The target is a PIN domain-containing protein from Cyanobacteriota.

Target sequence: MTISPSRIFFDTNVYIIGFATPESDEFRCLQWAGLGMKQSSLIEVVISEILLEEILRVAKRLRNKDWSGEIIDRIWQDFQVCYVLLDENELEIIENLGNIPREDAGVYLTAKTGKAQCFVSANYKLVKAIVEKTGEFECLTPEAFVNKYI

Starting binder sequence: RVLRMSSSSRRELLLYFRRRIRRLSKKAKKSGSGKMLSALEKAKRVLEAYENGDSEAKKLAEELAQIVKENFDSPELYVLAQAIKAFVLSA

A model of the two together, with the target as the first chain:
């Protein structure tokens, strides 16, 4: 009997792929966490200013502003949100350590500060880096998450 | 630091939102964006209404979020307005 996480972090790519492709494992992870449930899920989803800004920029670049706004609106509407305030000094420290790619420091720190039990990302190189270098929380690709918990 | 949309975190969130408004206002002054400054003044008004227990605070938060969504292309401002709206409406 596997005990499921109750507080989870999804990387930007999970939101982007999940909203673009309803048949994806990314979408299944989002549904499992509460997408479509209007905050009735027991799962808490960890987010931050940095994550939401990145989702907006990527989604707008890939499609348009309306689609990017839809993703953000759905996050607030559907999930039990754990909104994390990031310490700029901690962010600078992480960016300068070199353990995690600099471009991923903000999303990593979001998950860490929010005490996510599981970090989910389609970027398997980032997943491996977190597991190998920190060991602070479980890190899975969407496919691995579906296989283990869904 | 973990802040939930709950009453135990509200003072810290207010301080955070005010700090973000100040930072964006400095950027808007530097770039000469009167439109951005006007939106940020509206954000300050929403937080003031909330702090004062003004029954209009929720309406003002919704109006701010809609104005920002329709008239701006700034991820920072959009995220801020949405977070303020979620904060005020969860009261």
């Amino acid at each position: 009997m596997t005990i499921s996480p109750s507080r989870i972090f999804f990387d930007t790519n999970v939101y982007i792929i999940g909203f673009a492709t309803p048949e994806s494992d990314e979408f299944r992870c989002l549904q499992w966490a509460g997408l479509g449930m209007k905050q009735s899920s027991l799962i808490e989803v960890v987010i931050s200013e940095i994550l939401l800004e990145e989702i907006l920029r990527v989604a707008k670049r890939l499609r348009n502003k309306d689609w990017s706004g839809e993703i953000i609106d759905r996050i607030w509407q559907d999930f039990q949100v754990c909104y994390v305030l990031l310490d700029e000094n901690e962010l600078e420290i992480i960016e300068n350590l070199g353990n995690i790619p600099r471009e991923d420091a903000g999303v990593y720190l979001t998950a860490k500060t929010g005490k996510a039990q599981c970090f989910v990302s389609a970027n398997y190189k980032l997943v491996k880096a977190i597991v190998e270098k920190t060991g602070e929380f479980e890190c899975l690709t969407p496919e691995a998450f579906v296989n283990k918990y869904i | 630091r973990v802040l939930r949309m709950s009453s135990s975190s509200r003072r810290e969130l207010l301080l955070y939102f005010r700090r973000r408004i100040r930072r964006l206002s400095k950027k808007a002054k530097k770039s000469g964006s009167g439109k951005m400054l006007s939106a940020l003044e509206k954000a300050k008004r929403v937080l003031e209404a909330y702090e004062n227990g003004d029954s209009e605070a929720k309406k003002l938060a919704e109006e701010l979020a809609q104005i920002v969504k329709e008239n701006f292309d700034s991820p920072e401002l959009y995220v801020l307005a949405q977070a303020i709206k979620a904060f005020v409406l969860s009261a």

All structures and binding outcomes here are predicted by computer rather than measured in an experiment.

## Candidate 1

What does D73->I do in a binder loop? Predicted affinity decreases, so the starting design remains the template. The aspartate forms a salt bridge with target K60, while isoleucine finds no lasting partner. Nearby backbone hydrogen bonds to target K65 also disappear, suggesting that the charge pair helps position the loop.

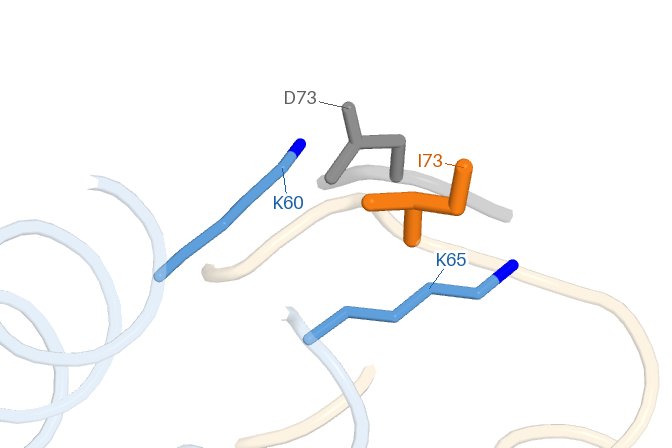
Binder D73->I, with the old side chain in gray, the new one in orange, and target K60 and K65 in blue. Here and below, any dashes link polar atoms that lie close in one sampled model; the text counts only contacts that most of the models share.

## Candidate 2

How does L13->K, in the binder's first helix, fare? The modelled interface improves greatly, and this becomes the template. Leucine rests against target L85, which lysine only grazes. Binder Y16 loses its hydrogen bond to target E49, but binder R23 gains a salt bridge there, and binder R4 forms backbone hydrogen bonds with target V81 and Y83. The benefit may therefore be indirect, arising from better strand pairing.

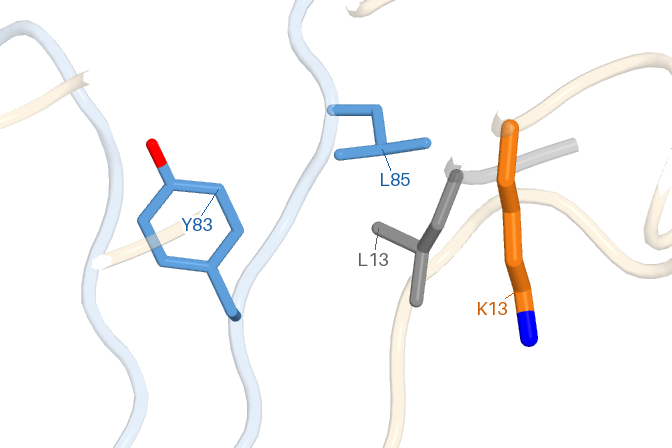
Binder L13->K beside target Y83 and L85.

## Candidate 3

What happens with L3->E/F72->H? Predicted affinity decreases sharply. In the binder's strand, L3 lies against target W76 and V81, a nonpolar patch that glutamate leaves. In the loop, histidine fails to keep F72's backbone hydrogen bond to target K65. Binder R4 also loses its hold on target E44, V81 and C82. Either change could be responsible.

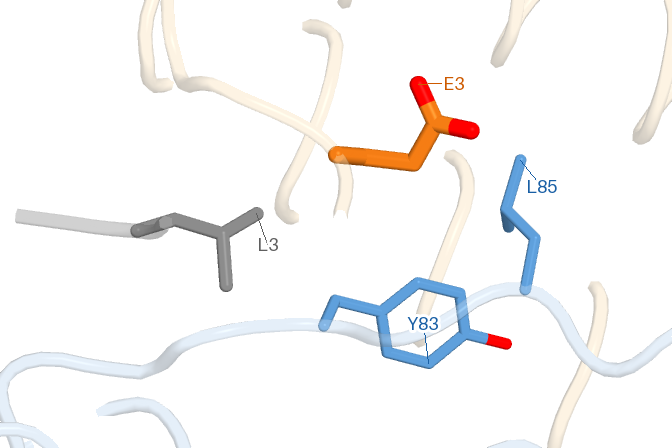
Binder L3->E near target Y83 and L85, with the old binder laid onto the new pose.

## Candidate 4

What comes of R23->S/D73->F? The modelled interface deteriorates. R23, in the binder's first helix, pairs with target E49 and E88, and binder D73 with target K60. Neither uncharged replacement keeps a stable contact. The missing salt bridges are a likely cause, though the two changes cannot be weighed separately.

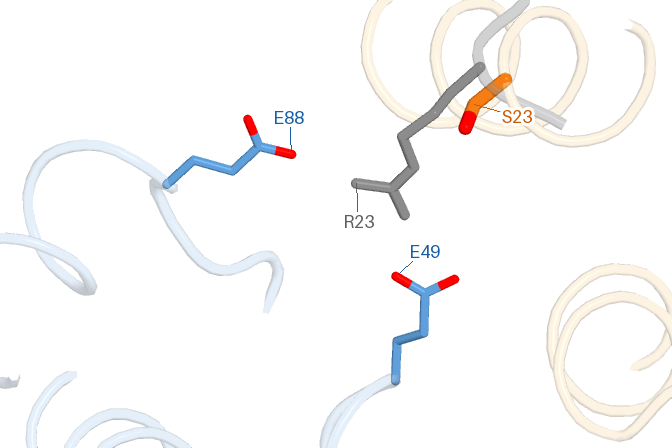
Binder R23->S with target E49 and E88.

## Candidate 5

And R23->K/D73->Q, at the same binder positions? Predicted affinity decreases. Lysine retains the positive charge but not the bridges to target E49 and E88, perhaps because it lacks arginine's reach and forked tip. Glutamine gives up target K60, as isoleucine and phenylalanine do, which could itself explain the result.

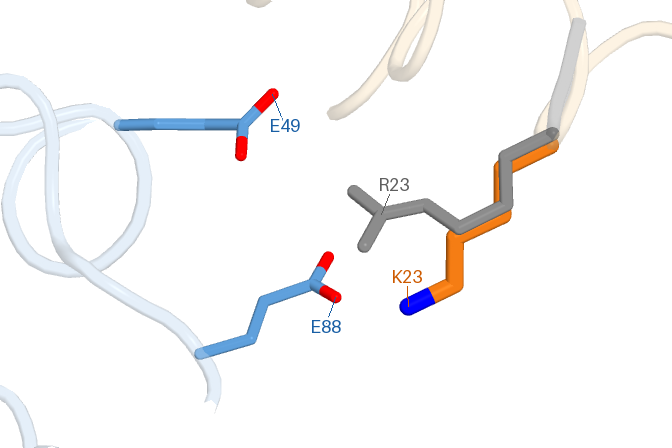
Binder R23->K with target E49 and E88.

## Candidate 6

How does the binder's strand respond to L3->W? The modelled interface deteriorates. Tryptophan settles against target L85 instead of leucine's partners, W76 and V81, and binder R4 and S6 lose their backbone hydrogen bonds to target Y83. The bulky ring seems to disturb the strand pairing.

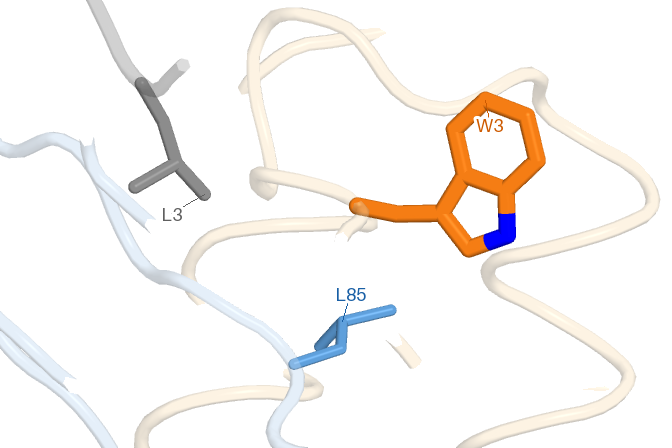
Binder L3->W near target L85, with the old binder overlaid on the new pose.

## Candidate 7

What is the effect of V79->K in the binder's fourth helix? There is a large decrease in predicted affinity. Valine nestles among target E49, L52 and E53, whereas with lysine the binder cannot be reliably placed at all. Despite the neighbouring acids, this site probably calls for a compact nonpolar side chain.

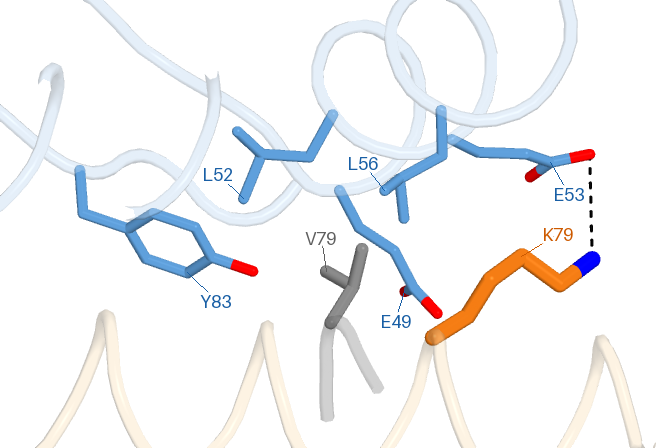
Binder V79->K amid target E49, L52, E53, L56 and Y83.

## Candidate 8

What about Y16->F/V79->I? The modelled interface deteriorates badly. In the binder's first helix, phenylalanine keeps tyrosine's contact with target L85. Isoleucine still meets target L52 and E53 but trades E49 for L56, which binder P75 stops touching. Crowding at position 79 would fit the lysine result too, but the change at 16 may share the blame.

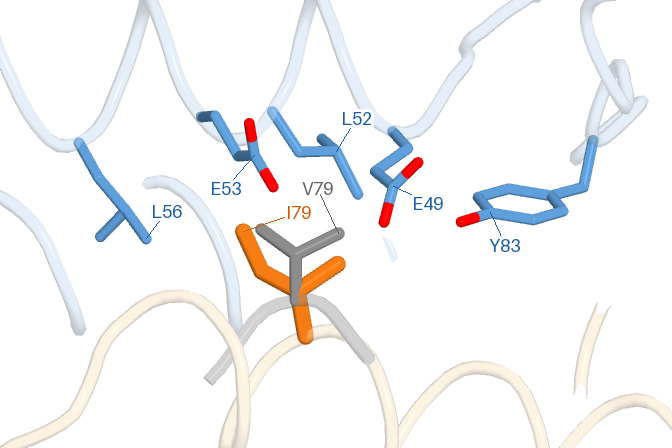
Binder V79->I amid target E49, L52, E53, L56 and Y83.

## Candidate 9

Where does F72->Y/A86->R lead? Predicted affinity decreases. The binder's loop keeps its backbone hydrogen bond to target K65, and arginine in the fourth helix leans on target W76 as alanine does, so the local contacts offer no explanation. Farther away, binder L3 and R4 let go of target V81, and binder R23 of target E49.

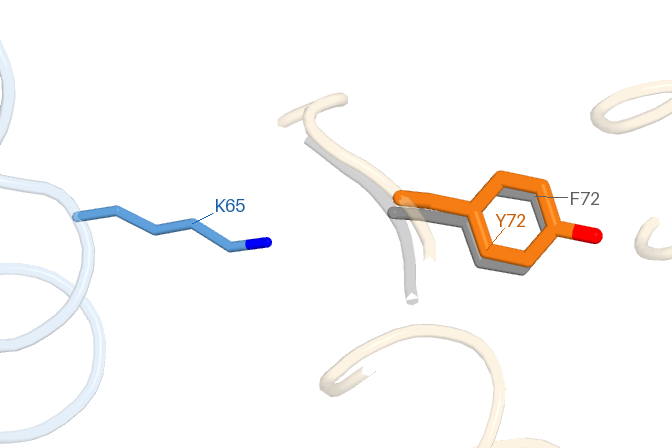
Binder F72->Y beside target K65.

## Candidate 10

What follows from R20->N in the binder's first helix? Predicted affinity decreases steeply. Arginine forms salt bridges with target E49 and E88, and with asparagine no dependable arrangement of the complex emerges. A short, neutral side chain presumably can neither span these acids nor offset their charge.

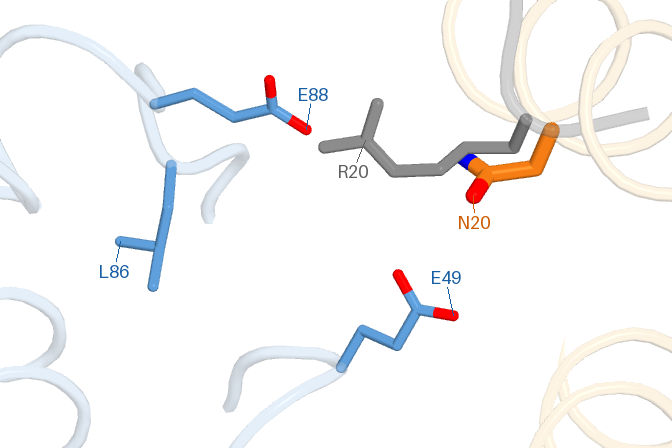
Binder R20->N with target E49, L86 and E88.

## Candidate 11

How does R1->H, at the binder's tip, compare with the template? Predicted affinity is essentially unchanged, and the change is not kept. Arginine's backbone hydrogen bond to target Q39 gives way to a hydrogen bond and packing between histidine and the same residue, apparently an even exchange.

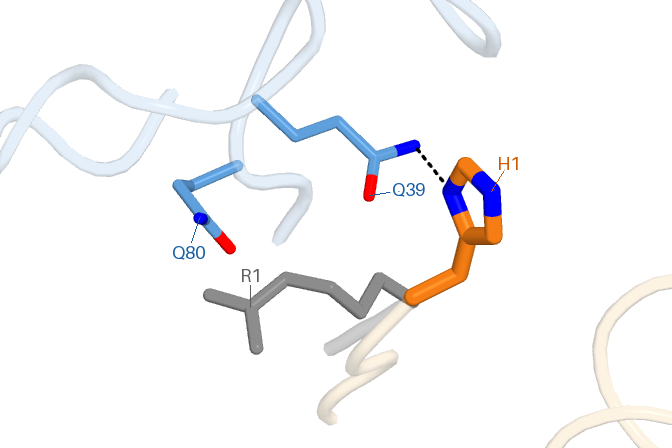
Binder R1->H near target Q39 and Q80.

## Candidate 12

What does M5->F/Q82->S bring? The modelled interface improves, and both changes join L13->K in the template. In the binder's strand, phenylalanine keeps methionine's contact with target Y83 and also reaches L85. In the fourth helix, serine drops glutamine's hydrogen bond to target D73 but still bonds to and touches target W76, which now meets binder A83 and parts from binder L3. Broader nonpolar coverage and a closer-fitting helix are both plausible causes.

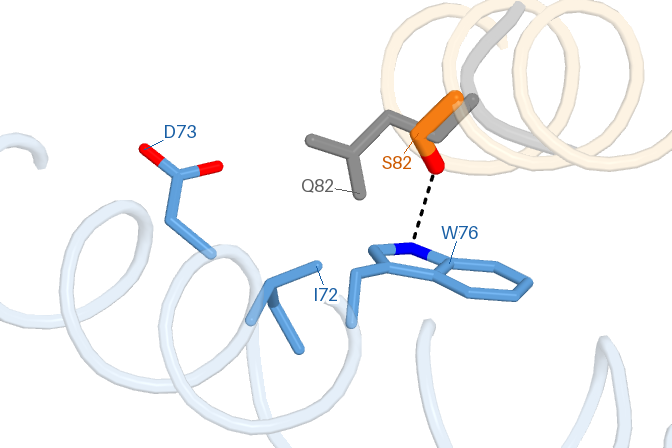
Binder Q82->S with target I72, D73 and W76.

## Candidate 13

What if that helix takes S82->A? The modelled interface deteriorates severely. Without serine's hydroxyl, the hydrogen bond to target W76 is gone, and alanine hardly reaches the ring. Glutamine and serine both supply this bond, which suggests that small size alone is not enough here.

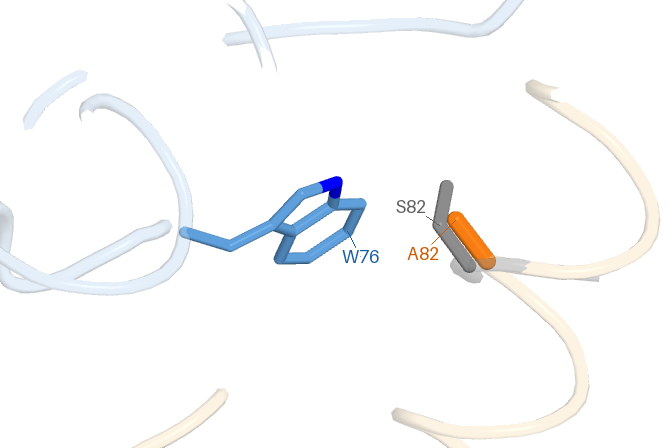
Binder S82->A beside target W76.

## Candidate 14

How does F72->I/E76->T turn out? Predicted affinity decreases. In the binder's fourth helix, threonine replaces a like-charge encounter with target E53 by a hydrogen bond, but isoleucine in the loop loses the backbone bond to target K65. The binder also shifts: its R4 no longer pairs with target V81 and Y83, while its R1 and L3 pair with target L85 and Y83. This slipped strand may outweigh any relief of repulsion.

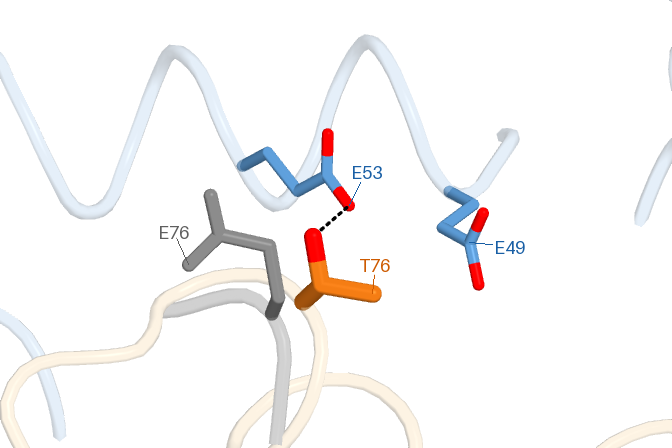
Binder E76->T near target E49 and E53.

## Candidate 15

What does V2->G do just before the binder's strand? Predicted affinity increases, and the template adopts the change. Valine only brushes target Q39, Q80 and V81, whereas glycine uses its backbone to form hydrogen bonds with Q80 and V81. Its flexibility probably lets the strand pairing extend. Elsewhere, binder Y78 gains a hydrogen bond to the backbone of target G69.

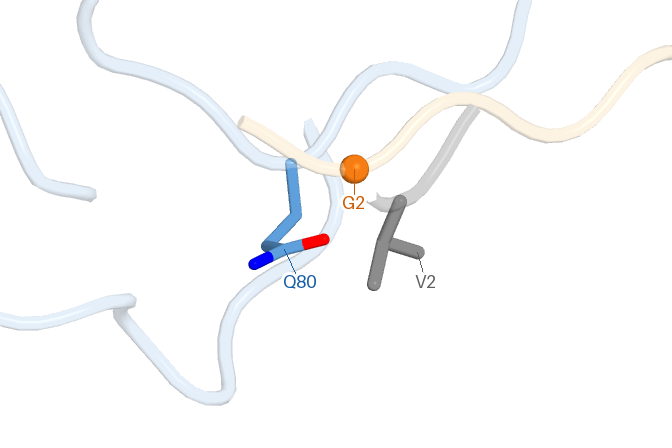
Binder V2->G beside target Q80.

## Candidate 16

What results from E70->D in the binder's third helix? The modelled interface holds steady, and the template keeps its glutamate. Both acids make only glancing contact with target K65, so shortening the side chain appears to matter little.

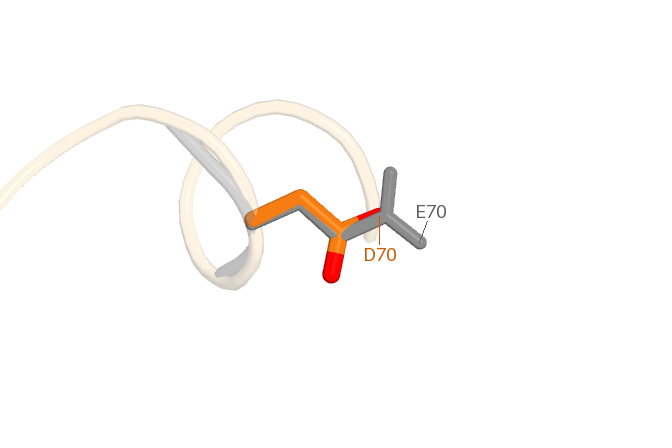
Binder E70->D, with no target residue close enough to be drawn.

## What does this target want from a binder?

The best design carries V2->G/M5->F/L13->K/Q82->S, and its predicted affinity is far higher than that of the starting binder.

Final binder sequence: RGLRFSSSSRREKLLYFRRRIRRLSKKAKKSGSGKMLSALEKAKRVLEAYENGDSEAKKLAEELAQIVKENFDSPELYVLASAIKAFVLSA

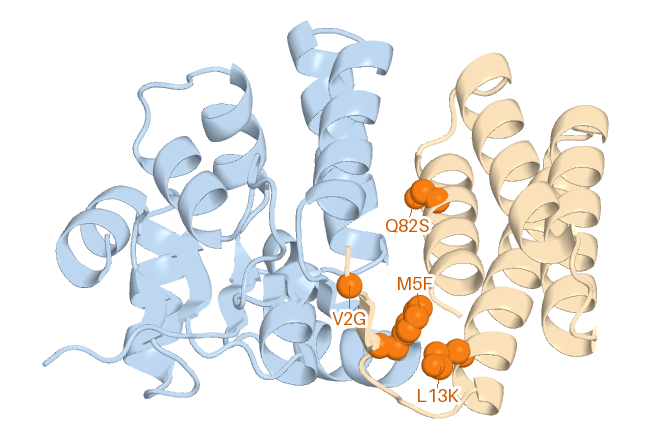
The whole final complex, with the target in pale blue, the binder in pale orange and the side chains that differ from the start as orange spheres.

The predictions favor a binder whose backbone, at positions 2, 4 and 6, pairs with target V81 and Y83. Glycine suits binder position 2, leucine suits 3, and lysine does better than leucine at 13. Phenylalanine at 5 covers target Y83 and L85, although its benefit is not tested alone.

They also favor a close-fitting fourth helix, with a compact valine at binder position 79 against target L52 and a hydrogen-bonding side chain such as serine at 82 against target W76. Binder P75 and Y78 add packing around target L56 but are never varied. Matching charges complete the modelled interface: binder arginines at 20 and 23 face target E49 and E88, and binder aspartate at 73 faces target K60.

On these predictions, the binder should avoid glutamate or tryptophan at 3, larger side chains at 79, loss of the hydrogen bond at 82, neutral replacements at 20 or 73, and changes that loosen or shift the paired strand.